# Editing an antibody against a Cellvibrio DUF4214 protein

This site on the DUF4214 domain-containing protein from Cellvibrio poses a mixed chemical problem. Its largely helical surface sets acidic and basic side chains among aromatic and aliphatic ones, so a binder must cover greasy patches without burying charges unpartnered.

Target sequence: MPDSSGHPAQHQPKLLPVVRRVIQQLDALFIDCAGTSEAPWLADTYRYWLAGGRTGPSGLRHYVQALGAQLSTPEPRATFMQQAERVLIHLQSGYAN

Starting antibody Fv: VH: QVQLVQSGAEVKKPGSSVKVSCKASGGDIDVFPLSWVRQAPGQGLEWMGWIYAMSEITNYAQKFQGRVIITADESSNTAYMELNSLKSEDTAVYYCAKEADTEPKPGQKPTNVYFDIWGQGTMVTVSS VL: DIVLTQTPLSLPVSLGDQASISCRSSQSLLDSNGNTVLHWYLQKPGQSPKLLIYKVSNRFSGVPDRFSGSGSGTDFTLKISRVEAEDLGVYFCSQSLNYNSITFGAGTKLELK

In silico complex, binder last:
């Protein structure tokens, strides 16, 4: 139920440092795959993802899906999705270490 | 809800640099791009550039390329604008401004940049 | 850069008058999504600019309905149906067609006769 006084977005928790770093990596990857002209998507996608409320490490797959959905051209999207999955797999391996 | 509070007025000599701060409260600077806009006395508004702090992406107006450096510090929730090699025509009020939140639409690239929250302004006077 | 030309540069009025301010763009402001990315700001004396209208005709939160925007392509108009004292100041149009090259009109000063 939306209201201005009880909305969780007014008290957004800070991201875990590891989550913030992975988002920076995913944003850089997005630009590498799609080009700098696609930079405007980044802030809107991040705000959308934050509003979804799943901002821990388990929510990063949703962030990847949200960024990928902004790419209308199939090959940049497929490349991004494939390489972003590798980032998430490496996070699990490195995090567990 | 979001508020932007800027550092105080500065008096500078030609050839020097100025660094103006813009501290956000009521919102995280990683969530929205911030722009810097200046206004010379009795003049109109001039966009200088913006930063998206989360990704550390900046973009500068061509006129200021090479003289302006926009940065952000997530831990203090503060953005900065540094203008180098000051000249008398750089005398102006400098504003930081927040890009309004827009609802993303599938397949539509965001091009709707308008500023819903402005800092109070910082007067920078460049004189000998 | 896209040039925005505002007319008039100075608009003397009496309170209660209707006011009309023009903004003309050097090129169409219609983007590929069908949005027209022309916005209006008011800067009252001694204050920061405030957003009035975004995307031609959308009033920002808290803006009275005596303000209306219209236009398309290259020609845009801001109207104030009955000018009040709090409406005095400088009005700027702005465009964001290219987000890395945002520009403003030179401003229209709304002032008492």
């Amino acid at each position: 139920m939306p209201d201005s006084s009880g909305h969780p977005a007014q008290h957004q928790p800070k991201l875990l440092p590891v989550v913030r770093r992975v988002i920076q990596q995913l944003d850089a990857l997005f630009i590498d795959c799609a080009g700098t002209s696609e930079a405007p998507w980044l802030a809107d996608t991040y705000r959308y993802w934050l509003a979804g409320g799943r901002t821990g490490p388990s929510g990063l797959r949703h962030y990847v899906q949200a960024l990928g959905a902004q790419l209308s051209t199939p090959e940049p999207r497929a490349t991004f999705m494939q390489q972003a999955e590798r980032v998430l797999i490496h996070l699990q391996s490195g995090y567990a270490n | 809800q979001v508020q932007l509070v800027q550092s105080g007025a500065e008096v500078k000599k030609p050839g020097s640099s100025v660094k103006v701060s813009c501290k956000a409260s009521g919102g995280d600077i990683d969530v929205f791009p911030l722009s810097w806009v200046r206004q010379a006395p009795g003049q109109g508004l001039e966009w200088m550039g913006w930063i998206y702090a989360m990704s550390e992406i900046t973009n500068y107006a061509q006129k200021f390329q090479g003289r302006v450096i926009i940065t952000a510090d997530e831990s203090s929730n503060t953005a900065y604008m540094e203008l180098n090699s000051l000249k008398s025509e750089d005398t102006a009020v400098y504003y930081c401004a927040k890009e309004a939140d827009t609802e993303p639409k599938p397949g539509q690239k965001p091009t709707n940049v308008y500023f819903d929250i402005w800092g109070q302004g910082t007067m920078v006077t460049v004189s000998s | 850069d896209i040039v925005l030309t505002q007319t008039p540069l100075s608009l003397p009025v009496s309170l209660g008058d209707q006011a009309s301010i023009s903004c003309r763009s050097s090129q169409s402001l219609l983007d590929s999504n069908g949005n027209t990315v022309l916005h209006w700001y008011l800067q009252k004396p001694g204050q920061s600019p405030k957003l009035l209208i975004y995307k031609v005709s959308n009033r920002f939160s808290g803006v009275p309905d005596r303000f209306s925007g219209s236009g398309s392509g290259t020609d845009f108009t801001l109207k104030i149906s009955r000018v009040e004292a709090e409406d005095l100041g400088v009005y700027f149009c702005s465009q964001s067609l290219n987000y890395n090259s945002i520009t403003f009109g030179a401003g229209t000063k709304l002032e008492l006769k």

All structures and outcomes here are computed predictions about the interface, not measurements. Each step edits the template, meaning the best design so far. Binder residues are marked VH or VL, and unmarked residues belong to the target. Numbering is sequential along each chain.

## Step 1: glutamine in place of VH Thr102, threonine in place of VL Tyr99

Do these edits make a weaker binder?

Result: Not weaker; predicted to be stronger, in fact. Both enter the template.

VH Thr102 hydrogen-bonds to Asp44, whereas the glutamine makes backbone hydrogen bonds with both Asp44 and Arg47. VL position 99 trades packing against Pro40 for a hydrogen bond to the Ser37 backbone. The VH CDR3 loop also gains contact with Tyr48 and Ala69, though some other contacts lapse. Better loop seating may explain the gain, but neither edit can be credited alone.

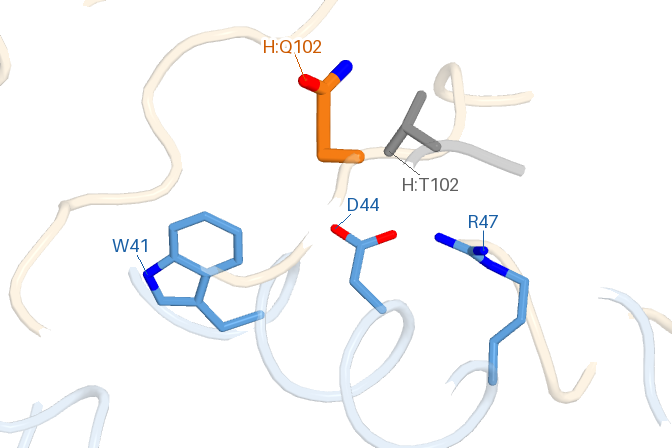
Glutamine in place of VH Thr102 near Trp41, Asp44 and Arg47, with the old side chain gray, the new one orange and target residues blue. Dashes in these pictures mark polar contacts in a single prediction; only those that persist from model to model count as bonds in the text.

## Step 2: threonine in place of both VH Val31 and VH Pro33

Does this pair do anything to binding?

Result: Yes, it strengthens predicted binding, and both edits are carried forward.

Similar in shape to valine, VH Thr31 still rests against Tyr46 and Arg47, and it restores a backbone hydrogen bond to Arg47 lost in step 1. VH Thr33 only grazes Ala43, where the proline packs. These small differences do not clearly explain the gain.

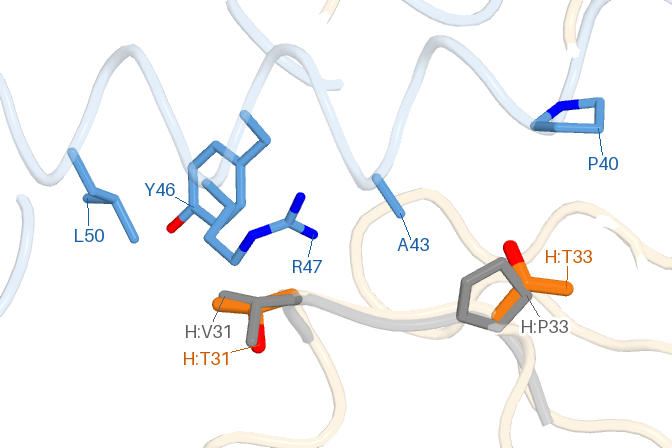
Threonines in place of VH Val31 and VH Pro33, near Ala43, Tyr46 and Arg47.

## Step 3: arginine in place of VH Gln108, serine in place of VH Pro110

Imagine the template with only these edits. How does its affinity compare?

Result: Predicted affinity is roughly unchanged, and the template stays.

The backbone hydrogen bond at VH position 108 moves from Trp41 to Gln70. VH Ser110 keeps proline's contacts with Glu38, Pro40 and Trp41 and adds hydrogen bonds to Glu38 and Trp41, but VH Lys109 loses its salt bridge to Glu38. The gains and losses may cancel.

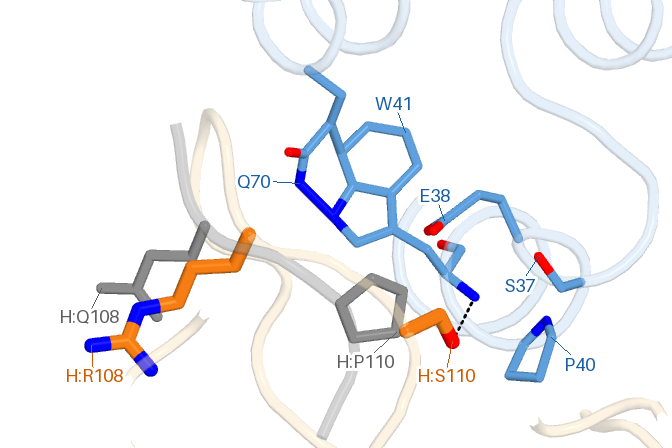
Arginine in place of VH Gln108 and serine in place of VH Pro110, near Glu38, Trp41 and Gln70.

## Step 4: phenylalanine in place of VH Ile57, isoleucine in place of VH Asn112

Is this variant a gain or a loss for binding?

Result: A predicted loss, so neither edit is kept.

VH Ile57 lightly brushes Asp27, Ile31 and Leu42; the larger ring presses against these and Ala39. VH position 112 makes no lasting contact either way. Elsewhere, backbone hydrogen bonds from VH Thr31 to Arg47 and VH Gln108 to Trp41 disappear, suggesting that the extra packing comes with a poorer overall fit.

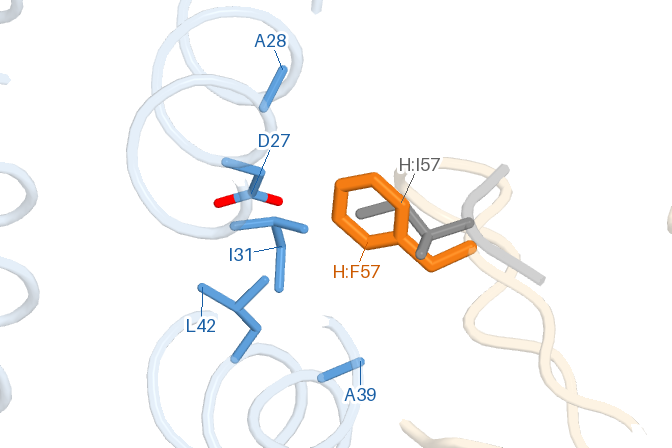
Phenylalanine in place of VH Ile57, near Asp27, Ile31, Ala39 and Leu42.

## Step 5: asparagine in place of VH Asp101, arginine in place of VH Pro106

Does this variant lose grip on the target?

Result: No, its modelled grip stays about the same. The template is unchanged.

VH Asp101 forms a salt bridge with Arg47 but sits near the like-charged Asp44. Neutral asparagine gives up the bridge and hydrogen-bonds to Asp44, plausibly an even trade. VH Arg106 lies against Ala69 just as the proline does.

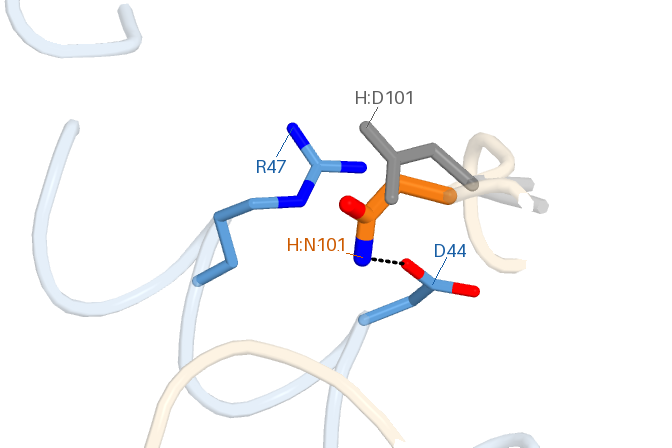
Asparagine in place of VH Asp101, near Asp44 and Arg47.

## Step 6: phenylalanine in place of VH Ser55, isoleucine in place of VH Asp101

Is the binder weaker with these edits?

Result: Yes, it is predicted to be far weaker. Both are dropped.

In the template, VH Ser55 hydrogen-bonds to Asp27 and VH Asp101 pairs with Arg47. Hydrophobic side chains can supply neither interaction, which may explain the loss. The variant cannot be placed reliably on the target, so its contacts are unknown.

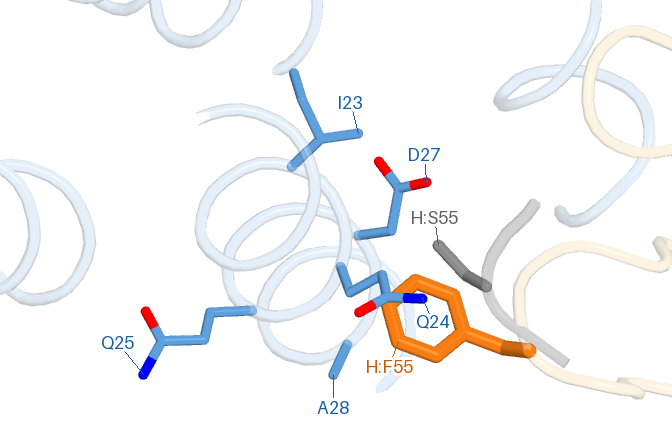
Phenylalanine in place of VH Ser55, with Gln24, Asp27 and Ala28.

## Step 7: glycine in place of VH Pro104, aspartate in place of VL Thr99

Do these edits affect binding at all?

Result: Yes, they greatly weaken predicted binding. The template stands.

The ring of VH Pro104 nestles against Trp41, Asp44 and Tyr48; glycine holds none of these, and neighbouring VH Glu103 leaves Tyr48. VL Asp99 keeps contact with Pro40 but loses the hydrogen bond to Ser37. Removing proline probably costs both packing surface and loop stiffness, though the VL edit may contribute.

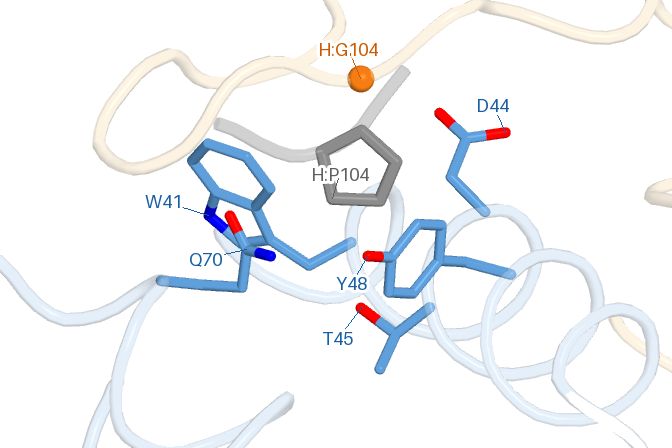
Glycine in place of VH Pro104, with Trp41, Asp44 and Tyr48.

## Step 8: arginine in place of VH Tyr52, glycine in place of VH Ser55

With only these differences, how does affinity compare with the template's?

Result: Computed affinity is much lower, and the edits are discarded.

VH Tyr52 lies against Leu42 and Ala43. Arginine forms a salt bridge with Asp27, hydrogen-bonds to the Leu42 backbone and contacts Ala43 and Tyr46, while VH Gly55 loses serine's bond to Asp27. The binder shifts, taking VH Thr31 off Tyr46 and Arg47. The new salt bridge apparently cannot make up for that displacement.

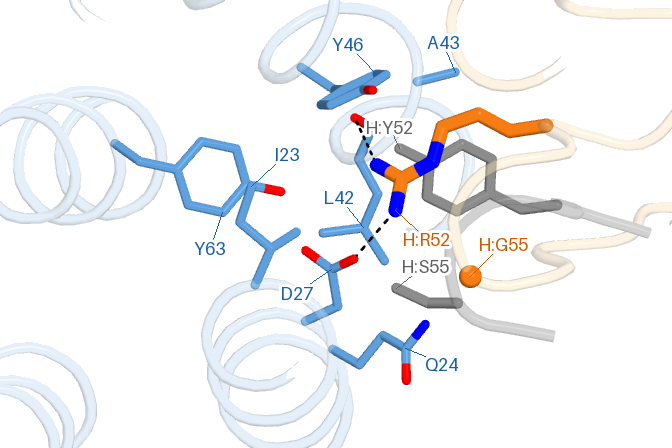
Arginine in place of VH Tyr52 and glycine in place of VH Ser55, near Asp27, Leu42, Ala43 and Tyr46.

## Step 9: threonine in place of VH Asp30, proline in place of VH Ile57

Does binding gain or lose here?

Result: The prediction is a large loss. Neither edit is retained.

VH Asp30 forms a salt bridge with Arg20, whereas threonine merely skims Tyr46. VH Pro57 contacts Ala39 instead of brushing Asp27, Ile31 and Leu42, and VH Thr31 stops packing against Arg47. The missing charge pair is a likely cost, and proline may also strain its loop.

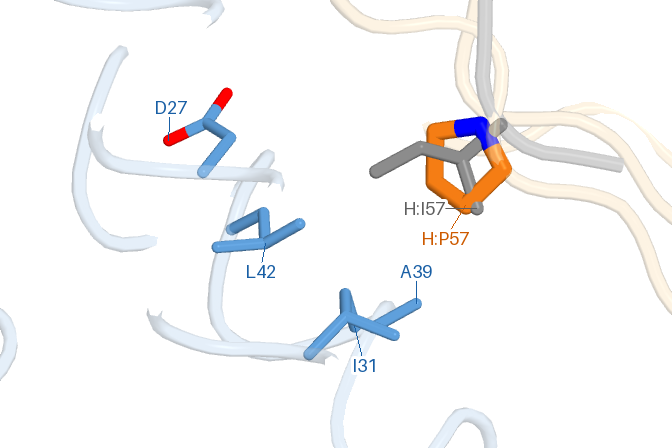
Proline in place of VH Ile57, with Asp27, Ile31, Ala39 and Leu42.

## Step 10: valine in place of VH Tyr52, isoleucine in place of VH Glu103

Do these edits loosen the binder's grip?

Result: No, its predicted grip tightens. This becomes the template.

VH Val52 packs against Ala39 and Leu42, where tyrosine meets Leu42 and Ala43. VH Ile103 keeps glutamate's contact with Tyr48, offering the ring a nonpolar neighbour. VH Asp30 settles onto Tyr46 and VH Ile57 onto Ile31, although VH Thr31 loses its hydrogen bond to Arg47. Less bulk at one position and less charge at the other may allow a closer fit.

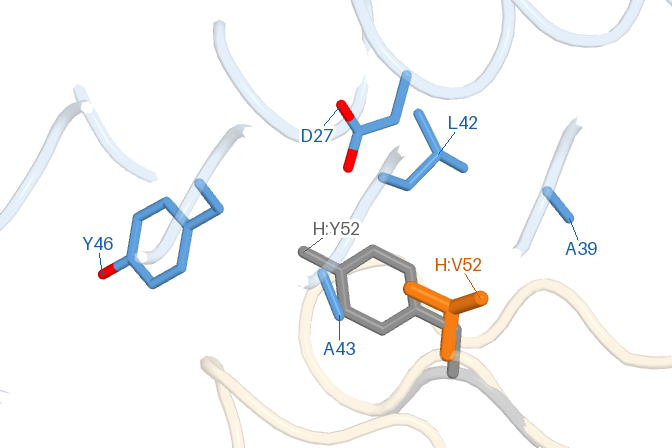
Valine in place of VH Tyr52, near Ala39, Leu42 and Ala43.

## Step 11: asparagine in place of VH Ser55, serine in place of VH Pro106

Does this pair make the binder weaker?

Result: Yes, a weaker binder is predicted, so the template stays.

VH Asn55 adds a hydrogen bond to Asp27, which serine now only packs against. VH Ser106 swaps proline's packing with Ala69 for a hydrogen bond to its backbone. However, VH Val52 leaves Leu42 and VH Val113 leaves Pro40. New hydrogen bonds must compete with water, and these may not repay the rearranged packing.

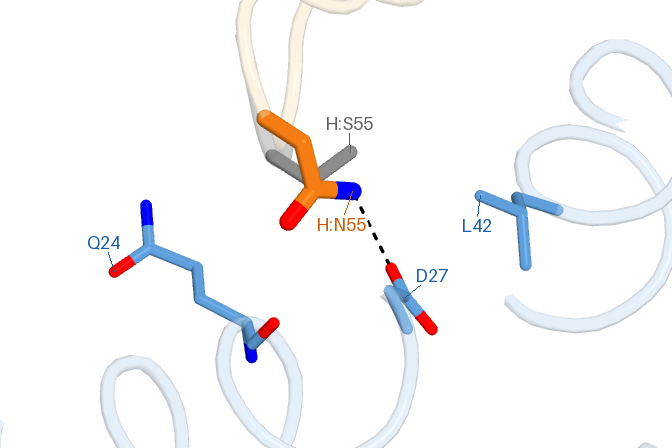
Asparagine in place of VH Ser55, near Gln24, Asp27 and Leu42.

## Step 12: leucine in place of VH Lys109, serine in place of VH Pro110

Does binding respond to these edits?

Result: Yes, modelled binding weakens. Both are set aside.

VH Leu109 touches Glu38 but cannot form lysine's salt bridge. VH Ser110 keeps Trp41 and makes a backbone hydrogen bond to Glu38, but loses proline's packing against Glu38 and Pro40. VH Val52 also leaves Leu42. Step 3 tolerates the same serine and a broken bridge, so the leucine or the lost packing may matter more than the bridge alone.

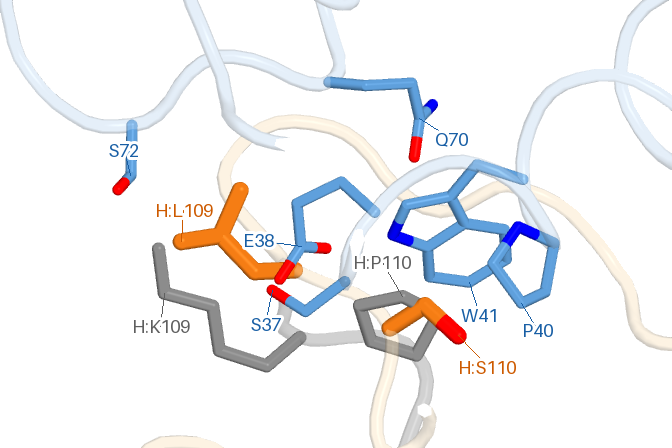
Leucine in place of VH Lys109 and serine in place of VH Pro110, near Glu38, Pro40 and Trp41.

## Step 13: leucine in place of both VH Lys105 and VH Lys109

Picture the template with just these leucines added. Where does its affinity stand?

Result: Expected affinity is far lower. Neither is adopted.

VH Lys105 only grazes Trp41 and Gln70, and its replacement gains a backbone hydrogen bond to Gln70. VH Leu109 loses the Glu38 salt bridge and scarcely reaches Trp41. VH Gln108 loses its bond to Trp41, and VH Pro110 comes off Pro40. Removing both charges may unsettle this stretch of loop.

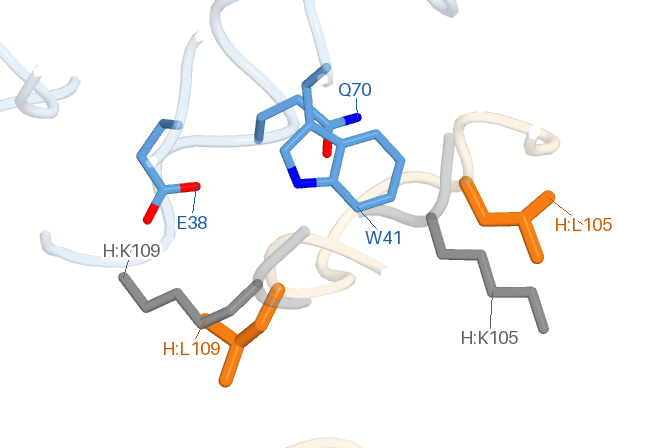
Leucines in place of VH Lys105 and VH Lys109, with Glu38, Trp41 and Gln70.

## Step 14: histidine in place of VH Asp30, aspartate in place of VH Lys98

Is this pair a gain or a loss?

Result: Seemingly a large loss in predicted binding. The template holds.

VH His30 touches Arg20 but lacks aspartate's salt bridge and Tyr46 contact. VH Asp98 hydrogen-bonds to His7, which lysine hardly reaches, while VH Gln102 loses its bond to Arg47. VH Glu74 picks up a salt bridge to Arg20 without rescuing the design. As in step 9, removing VH Asp30 is suspect, but so is the charge reversal at VH position 98.

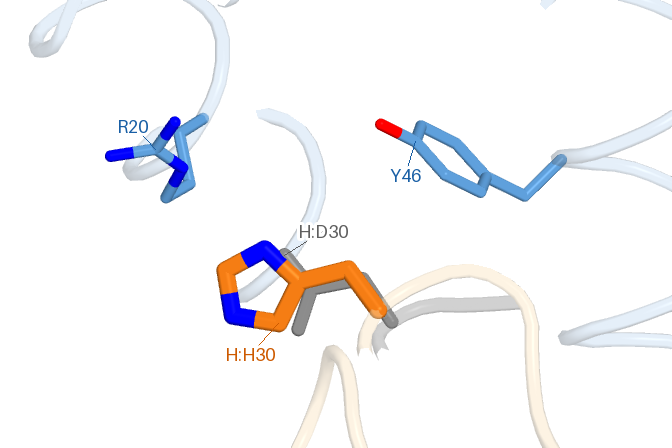
Histidine in place of VH Asp30, near Arg20 and Tyr46.

## Step 15: methionine in place of VH Lys105, threonine in place of VL Asn100

Does the binder's hold on the target slip?

Result: No, its computed hold is much the same. The template remains.

VH Met105 is as marginal to Trp41 and Gln70 as the lysine. VL Thr100 loses asparagine's hydrogen bond to Thr36 but packs against both Thr36 and Ser37. The charge at VH position 105 thus appears dispensable when VH Lys109 is present.

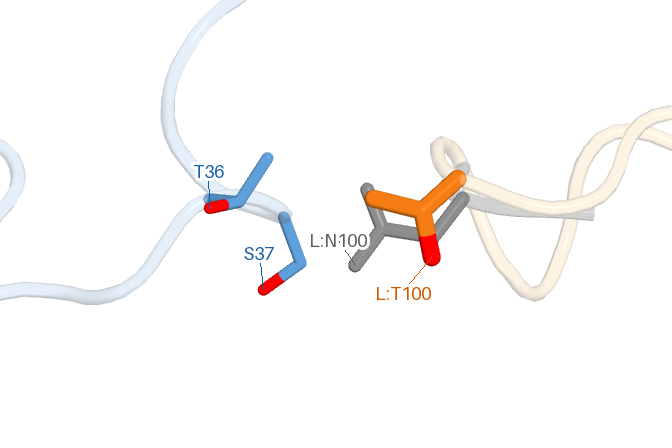
Threonine in place of VL Asn100, near Thr36 and Ser37.

## Step 16: alanine in place of VH Pro104, proline in place of VL Asn100

Is this variant a weaker binder?

Result: Yes, it is predicted to be weaker, and is not kept.

VH Ala104 gives up proline's packing against Trp41, Asp44 and Tyr48, only brushing Asp44 and Gln70. VL Pro100 loses Thr36 and just skims Ser37, while VH Gln102 loses its bond to Asp44. Together with step 7, this suggests that smaller residues cannot stand in for VH Pro104, although neither step isolates it.

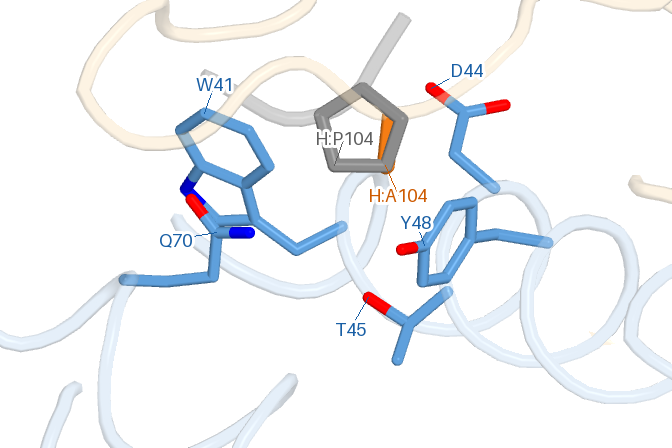
Alanine in place of VH Pro104, with Trp41, Asp44, Tyr48 and Gln70.

## Step 17: phenylalanine in place of VH Met54, arginine in place of VH Lys109

Do these edits make any difference to binding?

Result: Yes, they weaken it in the prediction. Both are dropped.

VH Phe54 keeps methionine's contacts with Arg20, Ile23, Gln24 and Tyr46 and reaches Leu15. VH Arg109 preserves the Glu38 salt bridge. Only the contact between VH Asp30 and Tyr46 is lost, so the contacts do not readily explain the outcome.

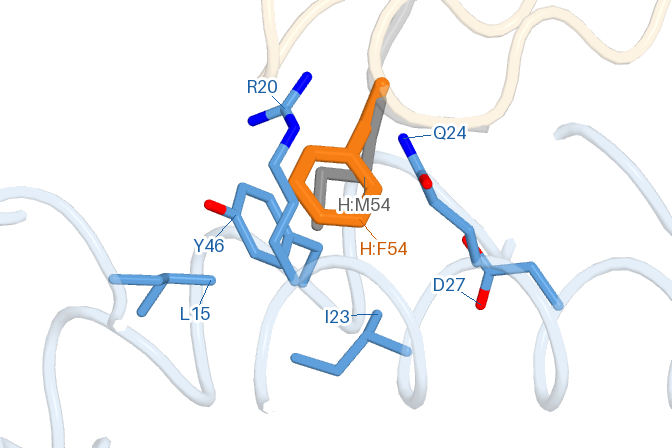
Phenylalanine in place of VH Met54, near Leu15, Arg20, Ile23 and Tyr46.

## What this target wants from a binder

The best design comes from step 10 and is predicted to bind far better than the start. It carries VH Thr31, VH Thr33, VH Val52, VH Gln102, VH Ile103 and VL Thr99, and its interface is modelled with confidence.

Final sequence: VH: QVQLVQSGAEVKKPGSSVKVSCKASGGDIDTFTLSWVRQAPGQGLEWMGWIVAMSEITNYAQKFQGRVIITADESSNTAYMELNSLKSEDTAVYYCAKEADQIPKPGQKPTNVYFDIWGQGTMVTVSS VL: DIVLTQTPLSLPVSLGDQASISCRSSQSLLDSNGNTVLHWYLQKPGQSPKLLIYKVSNRFSGVPDRFSGSGSGTDFTLKISRVEAEDLGVYFCSQSLNTNSITFGAGTKLELK

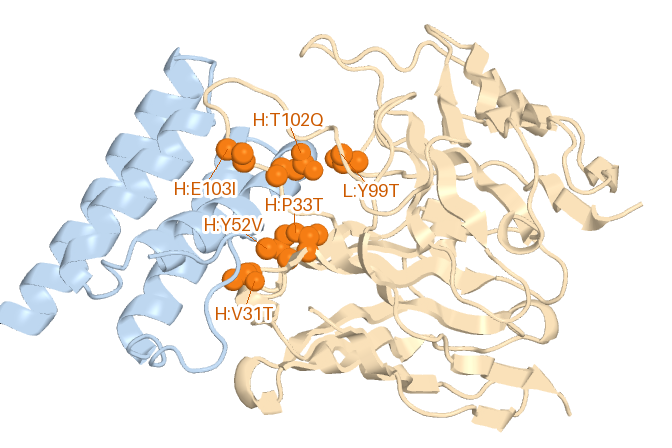
The final complex, with the target pale blue, the binder pale orange and side chains that differ from the start as orange spheres.

Because the edits come in pairs, preferences at single positions are inferences. The predictions favor complementary charges: an acid at VH position 30 facing Arg20, and lysine at VH position 109 facing Glu38. Between Asp44 and Arg47, VH position 101 accepts aspartate or asparagine.

They also favor moderately sized nonpolar side chains: VH Pro104 against Trp41 and Tyr48, VH Ile103 on Tyr48, VH Val52 on Ala39 and Leu42, VH Met54 on Ile23 and Tyr46, and VH Ile57 on Ile31. Polar residues complete the fit, with VH Ser55 beside Asp27, VH Thr31 against Tyr46 and Arg47, VH Gln102 bonding to Asp44 and Arg47, and VL Thr99 to Ser37.

The predictions disfavor designs that shrink VH Pro104, remove the charge of VH Asp30 or VH Lys109, replace VH Ser55, or put phenylalanine at VH position 54, 55 or 57. Added contacts alone are a poor guide, so judge each edit by what happens across the whole interface.